# Side-chain changes in a minibinder against a Paenibacillus DUF5348 domain-containing protein

Target sequence: MSKSFKDQISNKLVRMIPQLNEVIGNIDSAEESWTSYYSQNNPQDMYLRDMFQRINEKLGMAIWLMFQAFGEVAEEGILRKRPDGRYGFGSTYFTTGSKVEYLDHGDQEVPARWVYSHVQHNGKEYYISDNASLSLDGLLVRVKRFAAWG

Starting minibinder, 71 residues: GTYTVRVRMPDGDSRTFEVKVRDGRVTQVFVLYGEVWVPVDGSYNVVEVVESNLPKELVEEFLERVRRASR

Backbone model:
Amino acid sequence: MSKSFKDQISNKLVRMIPQLNEVIGNIDSAEESWTSYYSQNNPQDMYLRDMFQRINEKLGMAIWLMFQAFGEVAEEGILRKRPDGRYGFGSTYFTTGSKVEYLDHGDQEVPARWVYSHVQHNGKEYYISDNASLSLDGLLVRVKRFAAWG
Amino acid sequence: GTYTVRVRMPDGDSRTFEVKVRDGRVTQVFVLYGEVWVPVDGSYNVVEVVESNLPKELVEEFLERVRRASR
Repeated sequence: MSKSFKDQISNKLVRMIPQLNEVIGNIDSAEESWTSYYSQNNPQDMYLRDMFQRINEKLGMAIWLMFQAFGEVAEEGILRKRPDGRYGFGSTYFTTGSKVEYLDHGDQEVPARWVYSHVQHNGKEYYISDNASLSLDGLLVRVKRFAAWG
Repeated sequence: GTYTVRVRMPDGDSRTFEVKVRDGRVTQVFVLYGEVWVPVDGSYNVVEVVESNLPKELVEEFLERVRRASR
């Protein structure tokens, strides 16, 4: 029995991370000493220098999304408002900018799904950055644990 | 170069960003999440800069970038 197709995609992405990190590191090193690696009198070299930086930014984002997607759930719980006005569950609480995944129940036509987002504050109340209309009290959320990048 | 900027958020908490600068321009921004630098992929309602070694002329570019949602 073969693994599911989504598992095959996940495995392929995970296997790419070390090579992607190596390329990112090489581009970063080349930029720090760029006159040693690119000729400023060569328009093609200046073009590559710029394109490598643009590629590097996208690769970093892709790796972060892989870590977020494949990270293990460390804690999961139902948000309740704490005495200090922050939301949390058990000993876990969230502040402005905290990364979070929440369960979007959808509706009768749209299936439920976990959504990656972060907590924001507008000076009066906390909200989920990409869906400010969600009531935080009673929201099922989870947090993931990650290793350091390098 | 690479610079560090600490800001105040609307709830009084602070957040720390790492800012990469090339040729006098902000090229990438990361936010500290636990012990990990996470690429900024959404907007942050920053109130003010509290502490920074970022060149003064780049602070407004940094603020514009972190306050604007990426799409």

The site has a helical side, with target residues E57, M61 and W64, and a side of strands and loops, with R86, T95 to K99, H118 to H121 and Y126. The binder presents four strands and their loops to this surface. Every structure here is a model, and every gain, loss or tie is a computational estimate, not a measurement.

Each variant is made from the best design so far, called the template, and is compared with it. The first template is the starting design.

## 1. Positions 15 and 41

Changing R to Y at position 15 and D to I at position 41 puts the variant far behind in the prediction. In the template, binder R15 hydrogen-bonds to target T95 and the T96 backbone, while binder D41 lies against target M61 and forms a salt bridge with K99. The variant has no reliable placement on the target. Losing either charged side chain could be responsible.

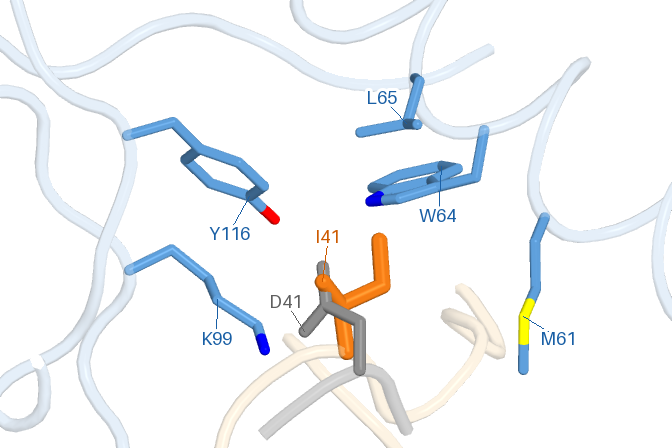
D to I at position 41 beside target M61, W64 and K99, with the old side chain gray, the new one orange and target residues blue. Here and below, any dashes link polar atoms that lie close in one sampled model; the discussion ignores those that don't recur across predictions.

## 2. Positions 33 and 43

With Y to L at position 33 and S to N at position 43, the variant ranks about level with the template, which is retained. On the third strand, binder L33 still touches target K99 but gives up the tyrosine's contact with S98 and its hydrogen bond to the K99 backbone. Binder residue 43 bonds to target H118 and Q120 through its backbone, which may explain why asparagine can stand in for serine.

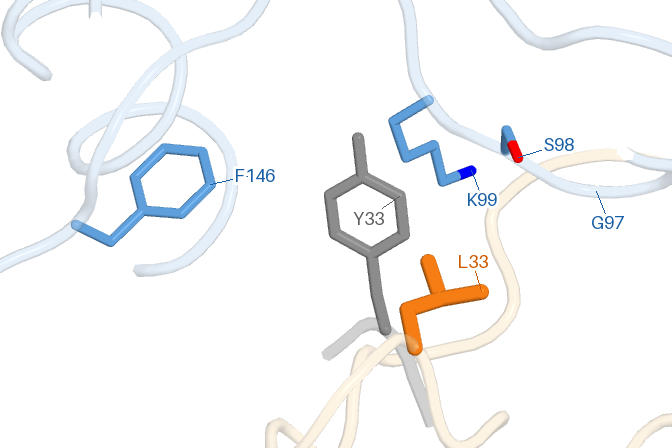
Y to L at position 33, with target G97, S98, K99 and F146.

## 3. Position 45

The change of N to F at position 45 ranks lower. From its loop, binder N45 hydrogen-bonds to target Y127 and the H121 backbone, whereas F45 only rests against N122. Binder D11 also loses its bond to the target T96 backbone. A nonpolar ring appears to be a poor substitute for an amide with polar partners in reach.

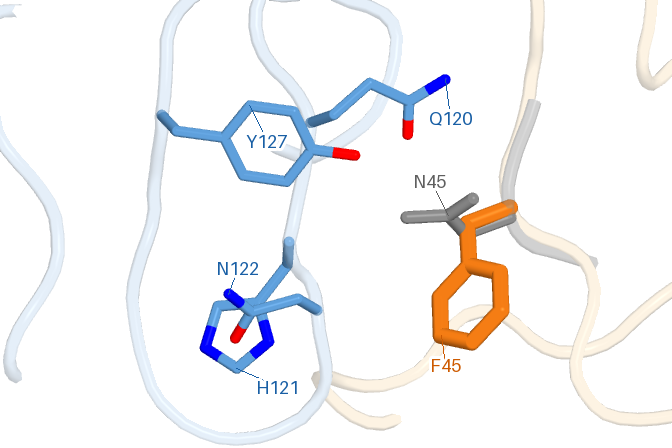
N to F at position 45, with target H121, N122 and Y127.

## 4. Position 18

Changing E to R at position 18 leaves the ranking essentially unchanged, and the template stays. Neither side chain at this second-strand position keeps a steady contact with the target, which probably explains why reversing the charge matters so little.

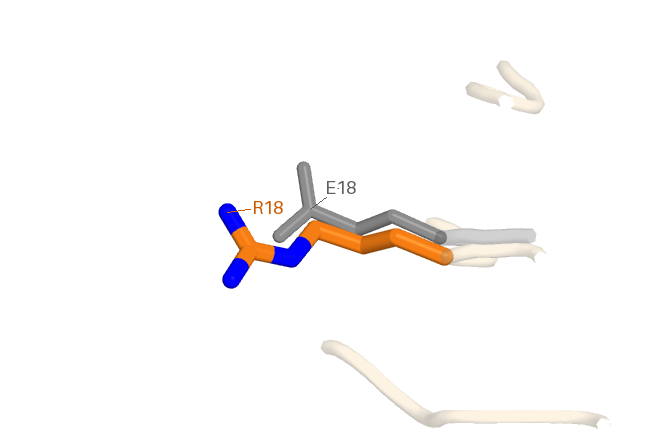
E to R at position 18, with no target residue near enough to be drawn.

## 5. Position 39

The variant with P to A at position 39 comes out far behind in the prediction. Binder P39, on the fourth strand, sits against the target's helical residues M61 and W64. With alanine, the model finds no dependable binding arrangement. Proline offers both a nonpolar ring and a constrained backbone, and the loss of either may matter.

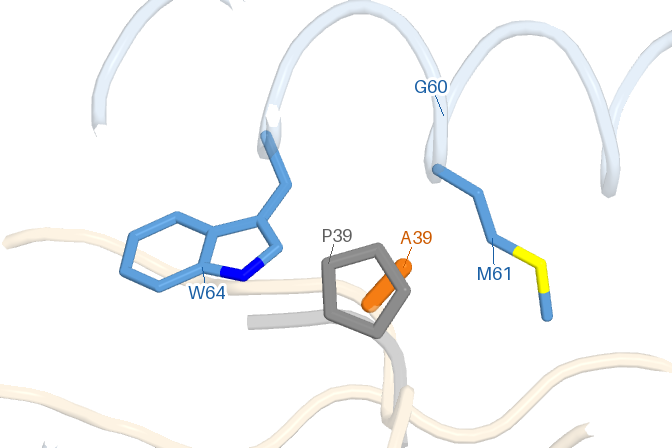
P to A at position 39, with target G60, M61 and W64.

## 6. Positions 38 and 39

Together, V to Y at position 38 and P to S at position 39 rank much lower. Binder V38 and P39 both lie against target W64 in the template, and the variant cannot be placed with confidence. Tyrosine adds bulk and serine removes nonpolar surface. Since alanine at 39 is already very costly alone, the result says little about tyrosine at 38.

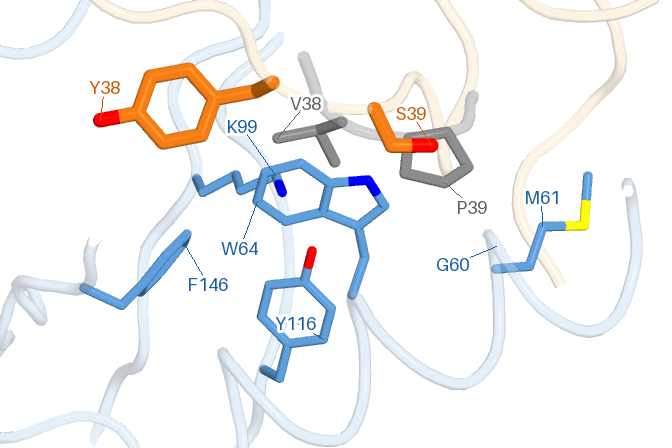
V to Y at position 38 and P to S at position 39, with target M61, W64, K99 and Y116.

## 7. Position 45

With L in place of N at position 45, the variant falls behind in the prediction. Like phenylalanine, binder L45 touches target N122 and cannot hydrogen-bond to Y127 or the H121 backbone. Binder D11 again loses its bond to the target T96 backbone, and binder S43 its bond to H118. Nonpolar side chains of different sizes fare alike, suggesting that the missing amide matters more than bulk.

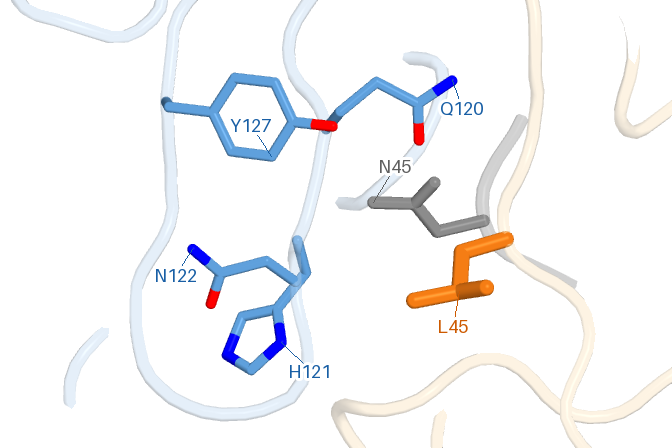
N to L at position 45, with target H121, N122 and Y127.

## 8. Positions 11 and 38

The pairing of D to N at position 11 with V to P at position 38 ranks far lower. In the template, the binder's loop residue D11 hydrogen-bonds to target T96 and Y126 and touches H121, while binder V38 meets W64. No trustworthy complex emerges for the variant. Proline removes a backbone NH and could distort the fourth strand, but its effect cannot be separated from the lost charge at 11.

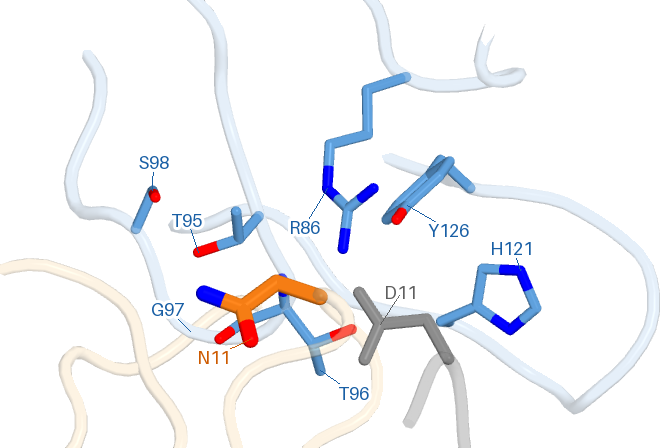
D to N at position 11, with the variant laid onto the earlier design's pose beside target R86, T96, H121 and Y126.

## 9. Positions 11 and 15

Changing D to Q at position 11 and R to K at position 15 lowers the ranking. Binder D11 and R15 both hydrogen-bond to the target T96 backbone in the template, and the variant's position on the target is uncertain. Lysine keeps the charge but lacks arginine's broad array of hydrogen-bond donors, while glutamine is longer than aspartate and neutral. Either could disturb the bonding around T96.

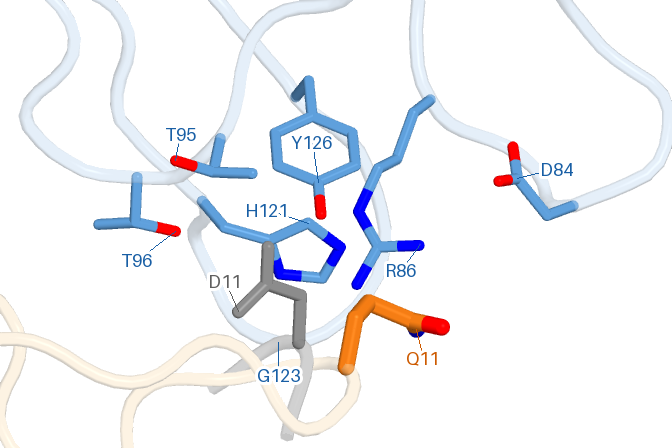
D to Q at position 11, with target R86, T96, H121 and Y126.

## 10. Positions 42 and 71

With G to A at position 42 and R to M at position 71, the variant comes out ahead in the prediction and becomes the template. Binder G42 only grazes target H118, whereas A42 rests against it. At the binder's C-terminus, R71 has no lasting partner, but M71 lies against target L65 and Y116.

Binder D41 also gains a hydrogen bond to target H118, while binder R15 loses its bond to T95 and binder S43 its bond to H118. Both changes add nonpolar contact where there was little, a plausible source of the gain, though their shares are unknown.

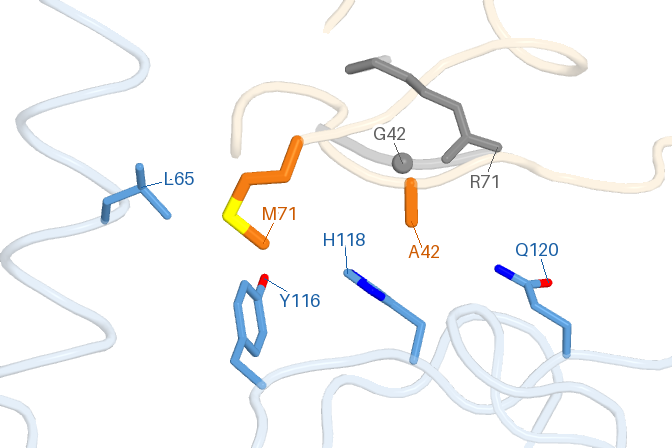
R to M at position 71 and G to A at position 42, with the old binder laid onto the new pose beside target L65, Y116 and H118.

## 11. Positions 10 and 39

The variant carrying P to H at position 10 and P to K at position 39 ranks far below the template. Binder H10 keeps the contact with target H121 and adds G123. Binder K39 still touches target M61 and forms a salt bridge with E57, but no longer meets W64. Binder D41 loses target M61, and binder M71 shifts from Y116 to M61. The new salt bridge does not rescue the design, perhaps because the packing on the target helix is disrupted, although H10 may contribute too.

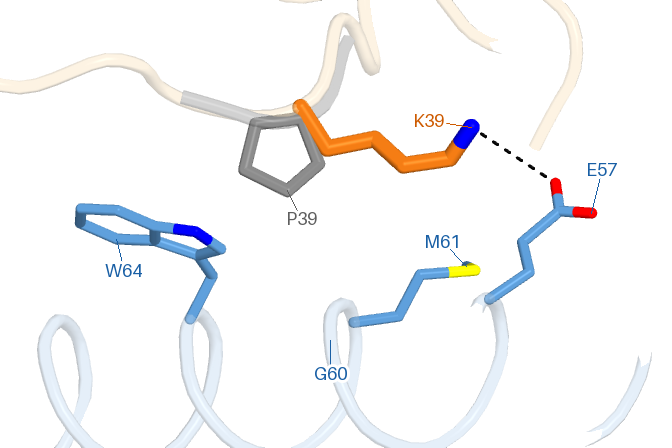
P to K at position 39, with target E57, M61 and W64.

## 12. Positions 36 and 43

Changing V to M at position 36 and S to P at position 43 ranks higher, and both changes are carried forward. On the fourth strand, binder V36 touches target W64, while the longer M36 reaches F67. Binder P43 keeps the backbone hydrogen bond to target Q120. Elsewhere, binder R15 regains target T95, binder R22 forms a salt bridge with E31, and binder Y33 loses a contact with F146. Methionine may suit the aromatic surface and proline may stiffen the loop, but neither is tested alone.

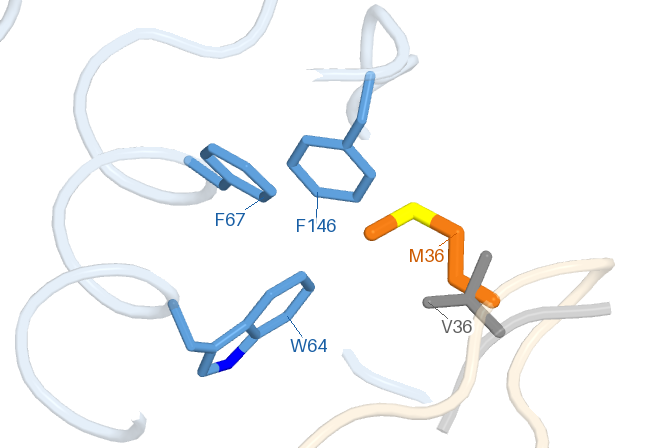
V to M at position 36, with target W64, F67 and F146.

## 13. Position 11

The single change of D to F at position 11 comes out ahead in the prediction and enters the template. Binder F11 gives up the aspartate's hydrogen bonds to target T96 and Y126. Its ring lies against D84, G85, R86, H121 and Y126, and its backbone still bonds to R86.

Nearby, binder D13 now hydrogen-bonds to the side chain and backbone of target T96, and binder P10 gains contact with G123. The gain probably comes from broader packing, with D13 taking over the polar role. It occurs even though binder N45 loses its bond to target Y127.

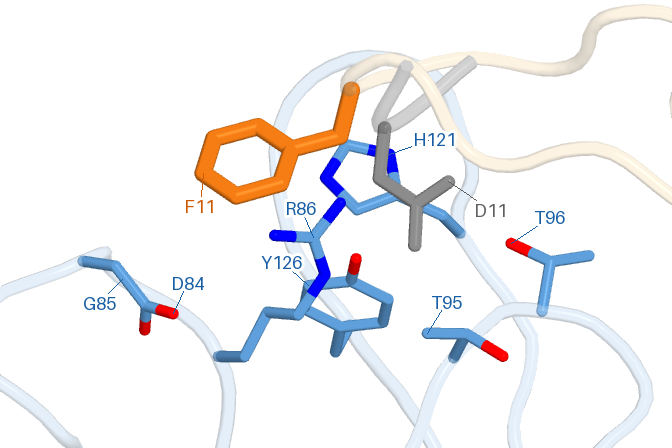
D to F at position 11, with target D84, G85, R86, H121 and Y126.

## 14. Position 44

Changing Y to F at position 44 drops the variant far behind in the prediction. Both rings lie against target G97, and the binder loses only a hydroxyl with no evident target partner. Binder Y33, however, loses target S98 and moves its hydrogen bond from the K99 backbone to that of G97, while binder D41 loses a bond to W64. The hydroxyl may help organize this region, but the contacts do not explain so large a drop.

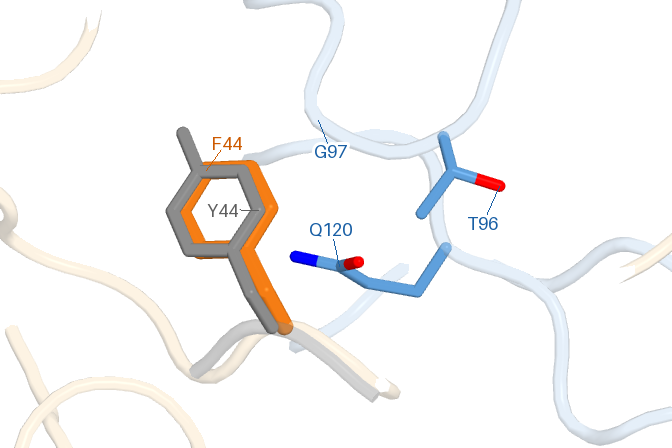
Y to F at position 44, with target T96, G97 and Q120.

## 15. Positions 38 and 39

With V to D at position 38 and P to L at position 39, the variant ranks much lower. The template's contacts with target M61 and W64 give way to an unreliable placement. Aspartate would put a charge against the tryptophan, and leucine, although nonpolar, lacks proline's shape and rigidity. Either could account for the loss.

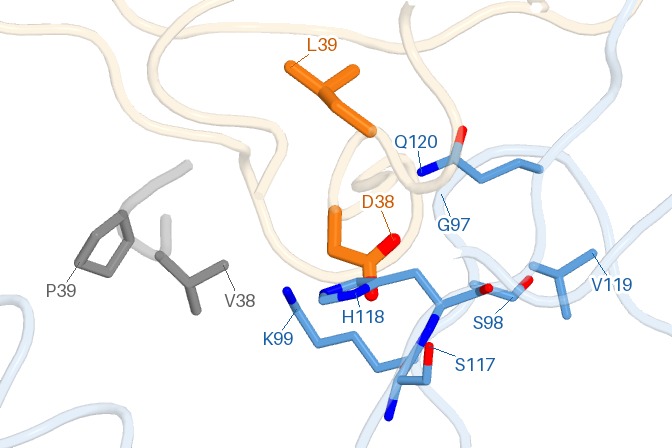
P to L at position 39 and V to D at position 38, with the variant laid onto the earlier design's pose beside target G97 to K99 and S117 to Q120.

## 16. Position 15

The change of R to I at position 15 ranks far lower. In this template, binder R15 reaches from the second strand to hydrogen-bond with target T95, S98 and the T96 backbone, and it lies along G97. I15 merely brushes T96. Binder F11 also loses target D84 and its backbone bond to R86. This polar stretch seems to need arginine's reach and donors, consistent with the earlier variants carrying tyrosine or lysine.

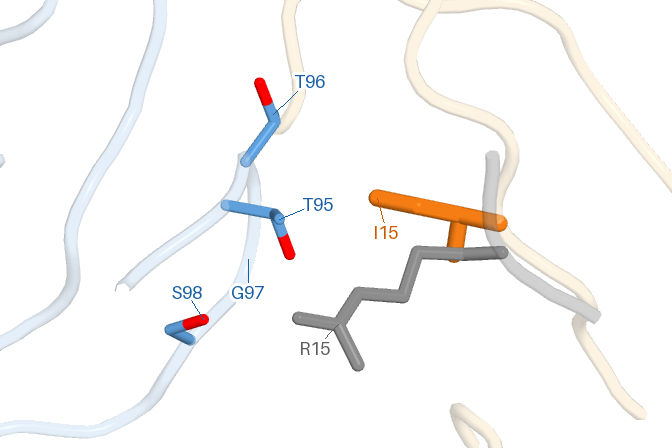
R to I at position 15, with target T95, T96, G97 and S98.

## 17. Positions 39 and 44

Combining P to V at position 39 with Y to F at position 44 leaves the variant far behind in the prediction. The template's P39 meets target M61 and W64 and its Y44 meets G97, but the variant yields no convincing complex. F44 is very costly alone, so the effect of valine remains unresolved.

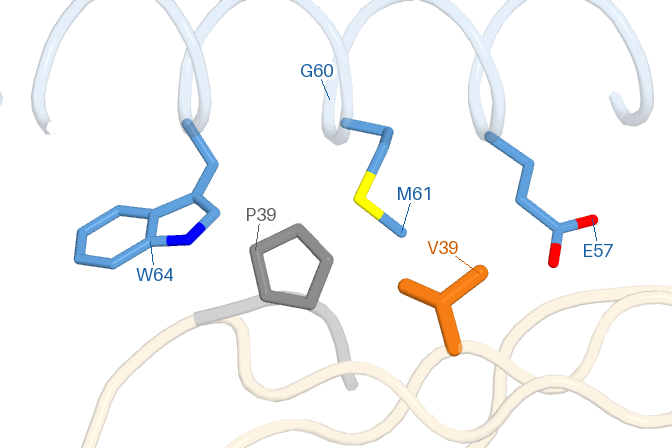
P to V at position 39, with the variant laid onto the earlier design's pose beside target E57, M61 and W64.

## 18. Position 41

With F replacing D at position 41, the ranking falls sharply. Binder D41 now hydrogen-bonds to target W64, Y116 and H118, besides touching M61 and pairing with K99. F41 lies against M61, W64 and L65 but makes none of the polar interactions, and binder M36 loses target F67. Despite its nonpolar neighbors, this position appears to need a small, negatively charged acceptor, which also fits the variant carrying isoleucine.

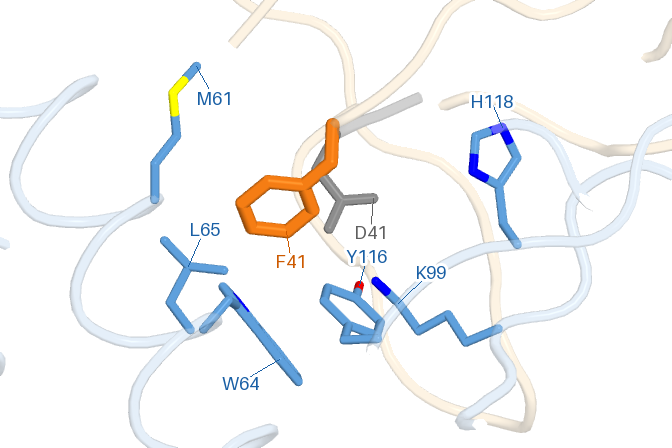
D to F at position 41, with target M61, W64, K99, Y116 and H118.

## 19. Positions 11 and 43

Restoring the starting residues through F to D at position 11 and P to S at position 43 ranks lower, so the template stands. Binder D11 recovers its hydrogen bonds to target T96 and Y126 but lacks the ring's contacts with D84, G85 and R86. Binder D13 loses its bonds to target T96, and binder P10 leaves G123. Residue 43 bonds to target Q120 either way. The result agrees with the benefit of F11 in variant 13, while leaving proline's contribution open.

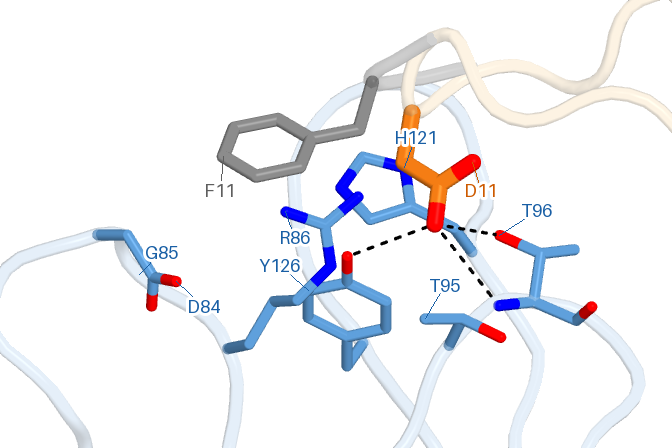
F to D at position 11, with target D84, G85, R86, T96 and Y126.

## The final design

Variant 13 is the best design overall. It ranks far higher than the starting design, and its interface is predicted with confidence. It carries D to F at position 11, V to M at 36, G to A at 42, S to P at 43 and R to M at 71.

Final sequence: GTYTVRVRMPFGDSRTFEVKVRDGRVTQVFVLYGEMWVPVDAPYNVVEVVESNLPKELVEEFLERVRRASM

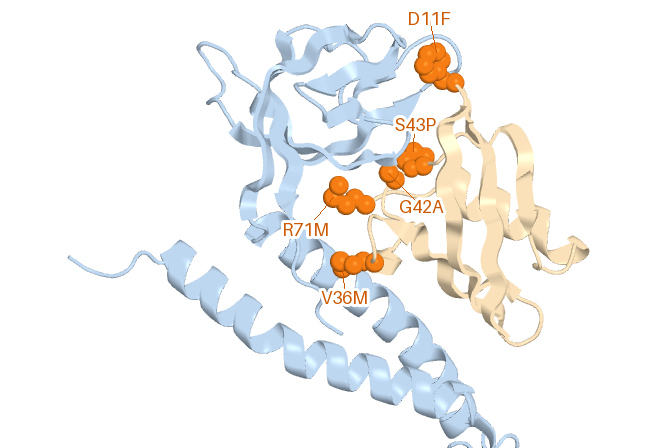
The whole final complex, with the target pale blue, the binder pale orange and the side chains that differ from the start as orange spheres.

## What the predictions favor against this target

On the helical side, the predictions favor proline at binder position 39, against target M61 and W64. Every variant replacing it ranks far lower, although only alanine is tested alone. Valine at 38 accompanies it in the best design, with no independent test. Beside them, position 41 favors aspartate, which engages target K99, W64, Y116 and H118.

Along target T95 to S98, the predictions favor arginine at binder position 15 and tyrosine, with its hydroxyl, at 44. Position 11 favors an aromatic ring among target R86, H121 and Y126, with binder D13 supplying the hydrogen bonds to T96. Position 45 favors asparagine, bonded to the target H121 backbone.

Added nonpolar contact also appears useful, from binder M36 at target F67 and W149, A42 at H118, and M71 at L65 and Y116. These residues and P43 are supported only as parts of paired changes. Binder positions 18, 33 and 43 tolerate some variation.

The changes to avoid are replacing P39, removing the Y44 hydroxyl, and putting nonpolar side chains in place of R15, D41 or N45. In these models, extra packing tends to pay where the old residue does little, or where a neighbor can take over its hydrogen bonds.